# Reshaping a nanobody against a DUF7674 protein

Our target is a DUF7674 domain-containing protein from Alphaproteobacteria.

Target sequence: MLARDDMFTPLLEADPTFLPRWREFLSEWSDEPDDLPLYVALGELAHHIIEMQRAGNTAALQKVFDVVERWHIEGDRYVSEAATIGLLEGIQNILVSGKSSEGVLGSDFEPYFGPETRRWWDKLYRFWDGDTSALQFDT

Starting nanobody, numbered sequentially: QVQLVESGGGLVQSGDSLRLSCTASGRTSSILAMGWYRQAPGKRRELVADIMRDGAAIYADSVKGRFTISRDNTKDTVYLQMNSLKPEDTAVYYCNALLSNGIKQYWGKGTQVTVSS

This is the structural model for those sequences.
């Protein structure tokens, strides 16, 4: 079971090019080492993923999305929810805003999804289309 | 509980080479990545090179082809070979270590590199 303190280690191993953004995040929040706002780091990761797609880095993207699938399957409640509402929703929000996502479509990422990632990705779009029951994580 | 000691900095001429080293001590078995960052006066600290435990390395675009990061897997030491130095490489160079949980990091005190034209 992956917990919040272990969440980013497999990501950094999968894609070391995220290290500079990750180190900057840790430095910005060095006064809060026991309460890091990981959703901020997930926003940075969403931007990084879009940049990787624009650059055509398909091998690294596959490895990153293998980790995201692992977050959904092996993550505790925090990690699995963060994978959806922190990362996947973050990517969708950037794509809707248009400015930093020029030339990148949501469908560009679908080839990299495992089954759980695809399920929650589709549920997010249903939620924003008005189906407010689509994001129930079941208690 | 990791200490980092940099060495190898100095004053050199444009076109010269330098080799920086950084040795980690303490709980070094927990290090996931080691790297070099630099800060020039009035500038933000920036990536130079980073190397993962498995040897995967990344470089800033401004140093690709000129700088090489390497690691001695027996001594917990990382090296930065800096070739074809330019005045714009002048900075304090900091070693960094990131622990295996991906959260805790340590910085060295830095070593000055000055490249005169």
């Amino acid at each position: 079971m992956l917990a919040r303190d272990d969440m980013f280690t497999p990501l950094l191993e999968a894609d070391p090019t995220f290290l500079p953004r990750w180190r900057e995040f840790l430095s910005e929040w060095s006064d809060e080492p026991d309460d890091l706002p990981l959703y901020v780091a997930l926003g940075e990761l969403a931007h990084h993923i879009i940049e990787m797609q624009r650059a055509g880095n398909t091998a690294a993207l596959q490895k990153v999305f293998d980790v995201v699938e692992r977050w959904h399957i092996e993550g505790d409640r925090y990690v699995s929810e963060a994978a959806t509402i922190g990362l996947l929703e973050g990517i969708q929000n950037i794509l809707v805003s248009g400015k930093s996502s020029e030339g990148v479509l949501g469908s560009d990422f679908e080839p990299y999804f495992g089954p759980e990632t695809r399920r929650w990705w589709d549920k997010l779009y249903r939620f924003w289309d008005g189906d407010t029951s689509a994001l129930q994580f079941d208690t | 509980q990791v200490q980092l000691v940099e060495s190898g900095g100095g004053l050199v001429q444009s076109g010269d080479s330098l080799r920086l080293s950084c040795t980690a001590s303490g709980r070094t078995s927990s290090i996931l990545a080691m790297g070099w960052y630099r800060q020039a006066p009035g500038k933000r600290r920036e990536l130079v090179a980073d190397i993962m435990r498995d040897g995967a390395a990344i470089y800033a675009d401004s140093v690709k082809g000129r700088f090489t990061i390497s690691r001695d897997n027996t001594k917990d030491t990382v090296y930065l070979q800096m070739n074809s130095l330019k005045p714009e490489d002048t900075a304090v160079y900091y070693c960094n270590a990131l622990l295996s949980n991906g959260i805790k990091q340590y910085w060295g005190k830095g070593t000055q590199v000055t490249v005169s034209s």

Every structure and binding effect we discuss is computed, not measured.

## M52L and A97G

In the nanobody's CDR2, Met52 lies against the target's Glu13, Pro16 and Leu19; in CDR3, Ala97 grazes target Arg23. These changes would seem to lower predicted affinity. Binder Arg53 gains a salt bridge to target Glu13, but Leu52 no longer reaches that residue and Gly97 has no steady contact. Shorter reach or a looser backbone may be responsible.

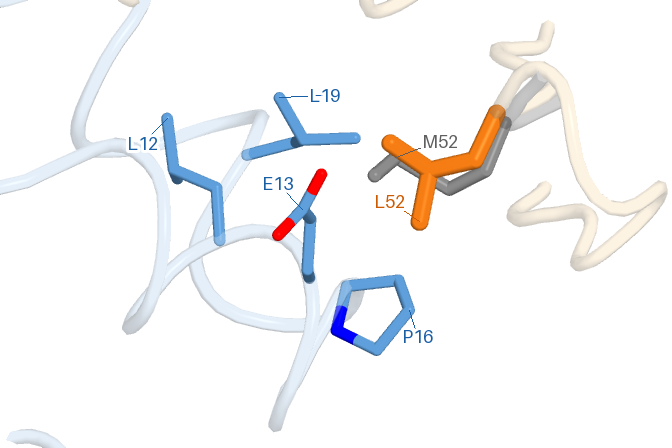
M52L, old side chain gray and new orange, with target Leu12, Glu13, Pro16 and Leu19 in blue. Throughout, dashed lines are the polar contacts of just the one model drawn; some don't hold up in repeat predictions, and the text doesn't count them.

## D50L and L98I

Back on the starting design, CDR2's Asp50 touches target Leu19 and forms a salt bridge with Arg23, while CDR3's Leu98 brushes target Trp22 and its neighbors. Against the parent, the computed outcome is strongly negative. No reliable pose emerges, perhaps because leucine cannot pair with arginine's charge.

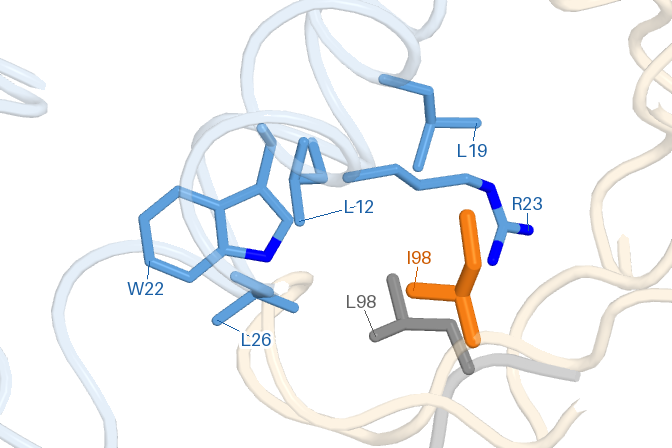
L98I, laid onto the parent's pose, near target Leu19, Trp22 and Arg23.

## L32F and G102N

CDR1's Leu32 rests on target Leu12 and Glu13, and CDR3's Gly102 hydrogen-bonds through its backbone to target Thr9 and Trp22. The predicted call is very unfavorable. The model cannot place the nanobody confidently; either larger side chain might crowd the interface.

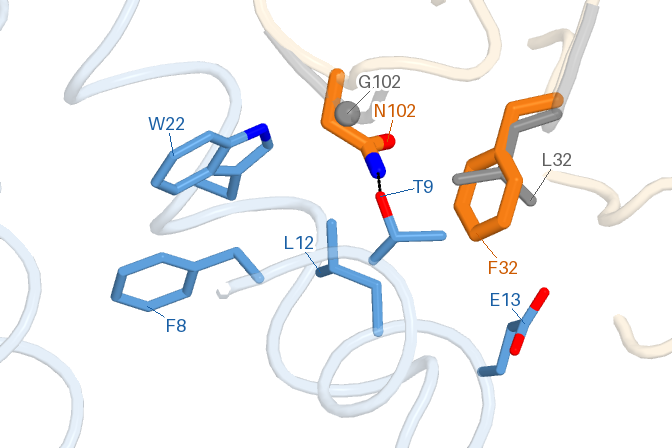
G102N and L32F beside target Thr9, Leu12, Glu13 and Trp22.

## I58V and I103L

CDR2's Ile58 covers target Pro16, Thr17 and Pro20, and CDR3's Ile103 meets target Asp5 and Leu36. Note that this pair improves predicted affinity, so it becomes the parent. Val58 lets go of Pro20 and Gly102 loses its bond to Thr9, but binder Leu103 and Leu98 now both pack against target Trp22. Better burial of that ring could explain the gain, though the trial cannot separate the changes.

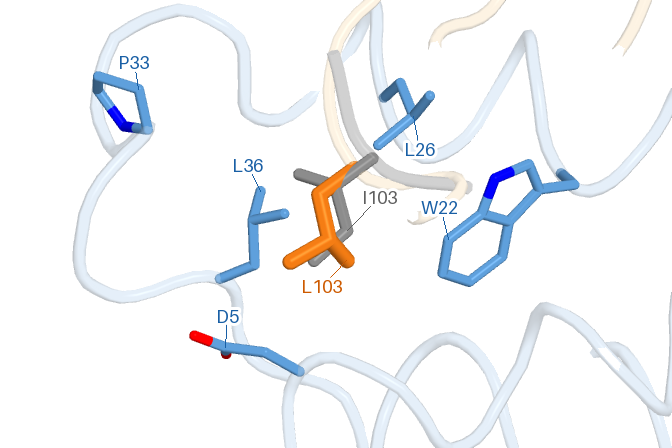
I103L among target Asp5, Trp22 and Leu36.

## D50L and L103I

Binder Asp50 holds target Arg23, and Leu103 sits against target Asp5, Trp22 and Leu36. Replacing both appears to lower modelled affinity sharply, leaving no dependable pose. Isoleucine was tolerated at 103 in the starting design, so suspicion falls on losing the aspartate.

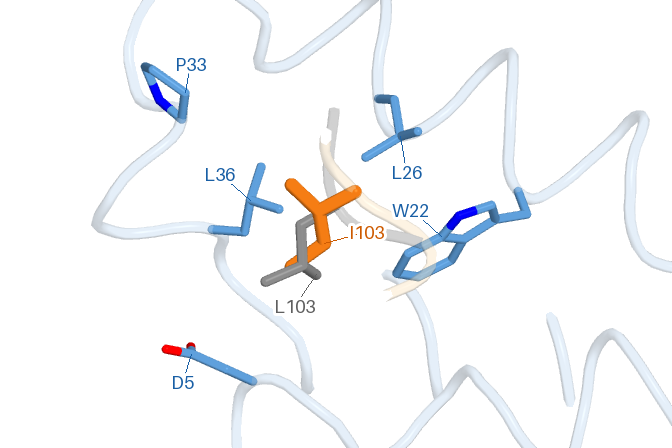
L103I beside target Asp5, Trp22 and Leu36.

## A33D and L103V

CDR1's Ala33 touches target Leu19, while Leu103 leans on target Trp22. The computed result is far below the parent, and the pose is uncertain. Aspartate may put charge against a hydrophobic surface, and valine may fall short of the ring.

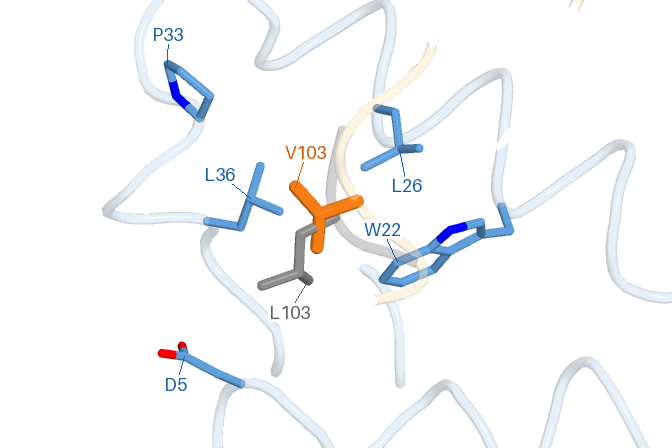
L103V near target Trp22 and Leu36.

## M52R and G102F

Met52 spans target Glu13, Pro16 and Leu19, and the Gly102 backbone bonds to target Trp22. The predicted verdict is strongly unfavorable, with no convincing complex. Arginine may suit that largely nonpolar patch poorly, or phenylalanine may be too bulky for the loop.

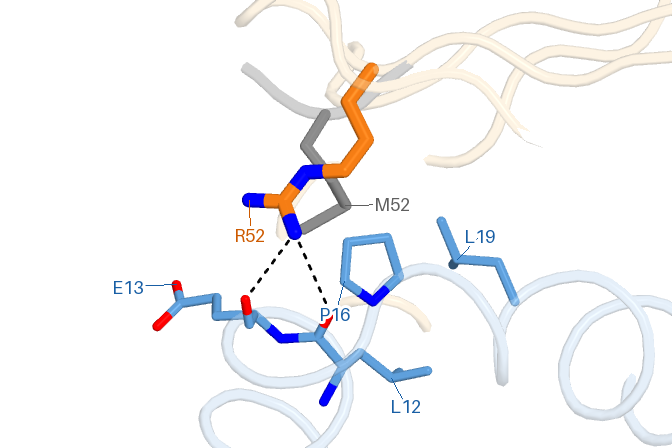
M52R facing target Glu13, Pro16 and Leu19.

## D50E and L103P

Again we start from Asp50 on target Arg23 and Leu103 on target Trp22. These changes greatly weaken predicted affinity, and no pose is trustworthy. Glutamate keeps the charge but may overshoot, while proline could distort CDR3.

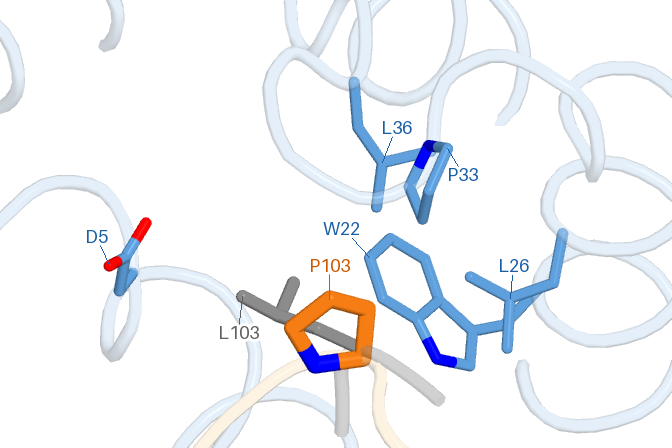
L103P near target Asp5, Trp22 and Leu36.

## N96I and G102A

CDR3's Asn96 packs against target Arg23 and hydrogen-bonds to it; Gly102 offers its backbone to target Trp22. Predicted affinity comes out higher, and we carry both changes forward. Ile96 keeps only the packing, Ala102 has no steady contact, and binder Asn101 loses its backbone bond to target Thr9. In exchange, the Ala33 backbone bonds to target Arg23 and Met52 reaches target Leu12. Perhaps isoleucine cushions the arginine's hydrocarbon stem, or alanine steadies the loop.

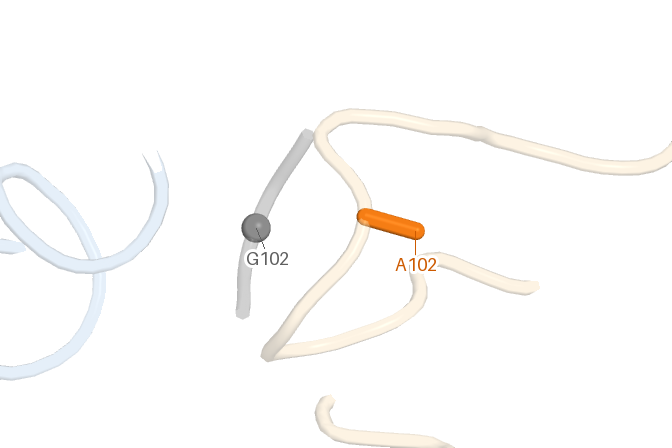
G102A, with the old binder laid onto the new pose and no target residue close enough to draw.

## D50E and I96Y

Binder Asp50 and Ile96 both press on target Arg23, with Asp50 supplying the salt bridge. Compared with the new parent, the computed outcome is heavily negative. We get no credible pose, possibly because two larger side chains leave the arginine too little room.

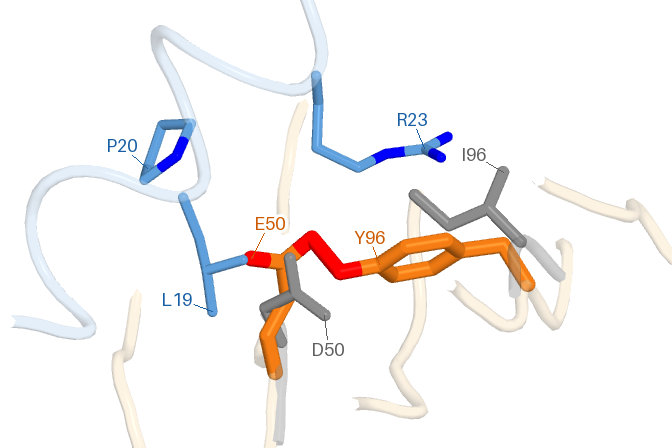
D50E and I96Y around target Leu19, Pro20 and Arg23.

## A33G and A97G

Binder Ala33 contacts target Leu19 and bonds to Arg23, which Ala97 only skims. The modelled call is unfavorable. Gly33 keeps the backbone bond and Asn101 regains target Thr9, but the packing on Leu19 goes. That loss, or added flexibility from two glycines, may be the cost.

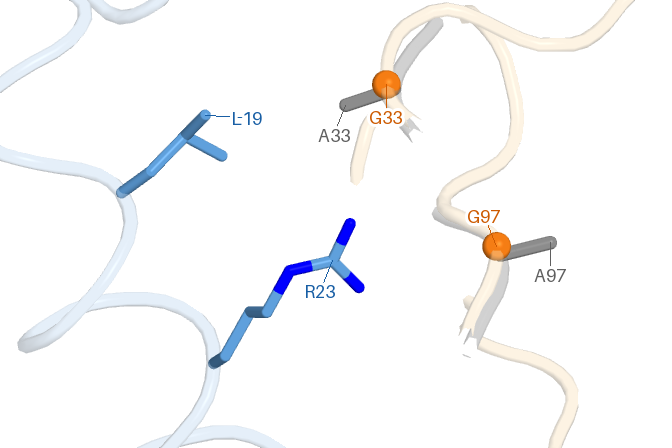
A33G and A97G near target Leu19 and Arg23.

## D50Q and S100T

Asp50 pairs with target Arg23, and CDR3's Ser100 makes a backbone hydrogen bond to target Thr9. These changes weaken predicted affinity severely, and the pose becomes unreliable. Glutamine cannot form the salt bridge, though threonine's branching might also disturb the loop.

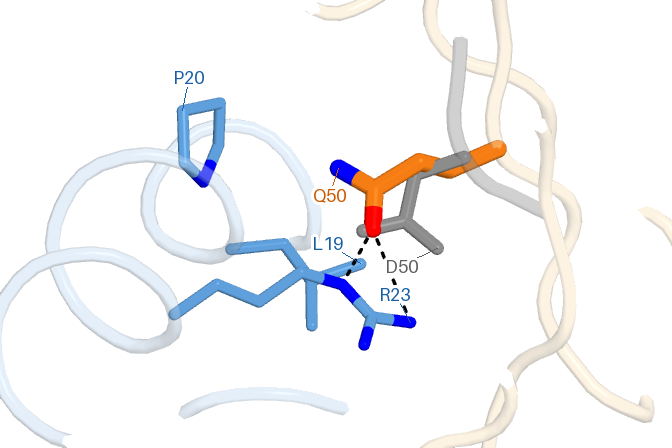
D50Q beside target Leu19, Pro20 and Arg23.

## I96N and S100K

Ile96 rests on target Arg23, and Ser100 bonds to target Thr9. Here predicted affinity seems to fall. Asn96 recovers its hydrogen bond and framework Arg44 forms a salt bridge with target Glu24, but Lys100 scarcely reaches Thr9. Also gone are Ala33's bond to Arg23, Asp50's packing on it and Met52's contact with Leu12, suggesting that the new polar links do not repay a looser fit.

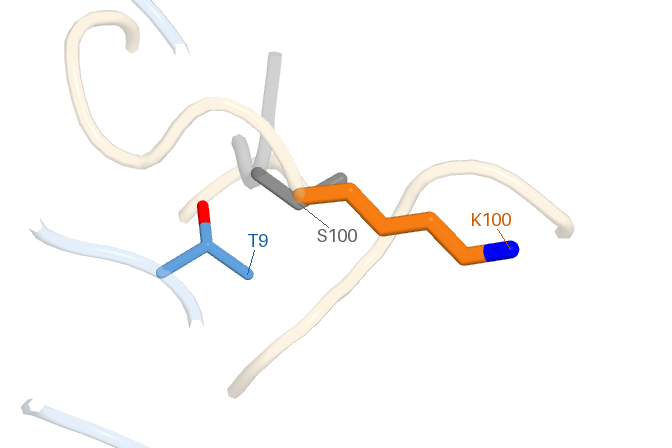
S100K next to target Thr9.

## V58F and L103K

Val58 now sits on target Pro16 and Pro20, and Leu103 on target Asp5, Trp22 and Leu36. Against the parent, the computed effect is negative. Phe58 adds target Leu19, and Lys103 makes salt bridges with target Asp5 and Asp34 but leaves Trp22. Binder Ala33 loses both its contacts, and Asp50 its packing on Arg23. Exposed salt bridges may be a poor trade for that snug center.

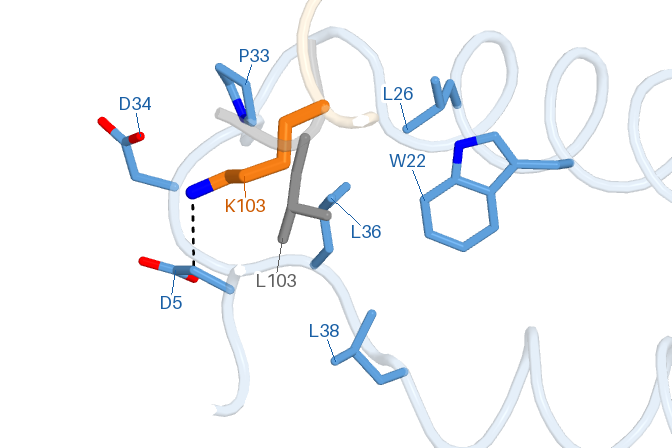
L103K among target Asp5, Trp22, Asp34 and Leu36.

## G35R and D50Q

CDR1's Gly35 lies just within reach of target Arg23, Asp50's salt-bridge partner. The predicted call is very unfavorable, without a well-defined pose. Removing a negative charge while adding a bulky positive one probably repels the target's arginine.

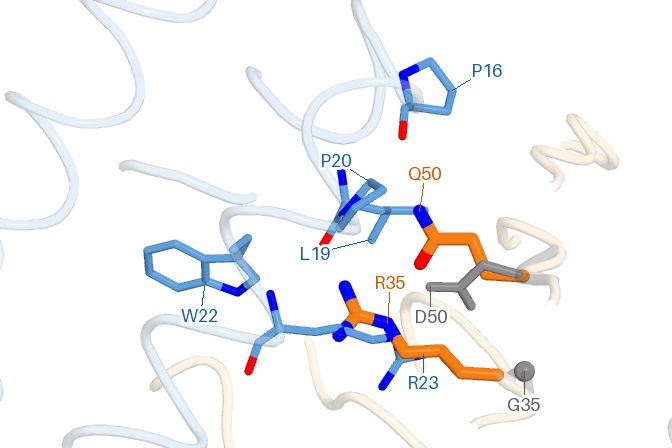
G35R and D50Q, laid onto the parent's pose, near target Leu19, Pro20 and Arg23.

## What this target wants

The best design carries I58V, N96I, G102A and I103L. It is predicted to bind far better than the start, with a confidently modelled interface.

Final nanobody: QVQLVESGGGLVQSGDSLRLSCTASGRTSSILAMGWYRQAPGKRRELVADIMRDGAAVYADSVKGRFTISRDNTKDTVYLQMNSLKPEDTAVYYCIALLSNALKQYWGKGTQVTVSS

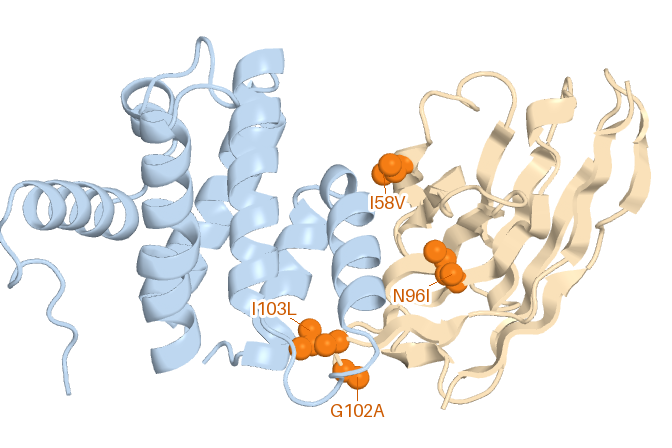
The final complex, target pale blue and binder pale orange, with changed side chains as orange spheres.

The predictions favor a close fit around the target's helical Arg23: binder Asp50 for charge, Ile96 for packing, Ala33 for its backbone bond, and little bulk at 35. Framework Tyr37 and Arg45, with CDR3's Gln105, add polar links to target Arg23, Glu24 and Ser27.

Around that center, they favor moderately sized hydrophobic side chains. Binder Leu32, Leu47, Met52 and Val58 cover the target's stretch from Leu12 to Pro20, while Leu98 and Leu103 meet target Trp22. Small residues suit the CDR3 tip, with Ser100 bonding to target Thr9 and alanine at 102.

They argue against replacing Asp50, even with glutamate, and against bulk at 102, glycine at 97, or charge at 33, 52 and 103. Because every trial pairs two changes, these preferences for individual positions remain inferences.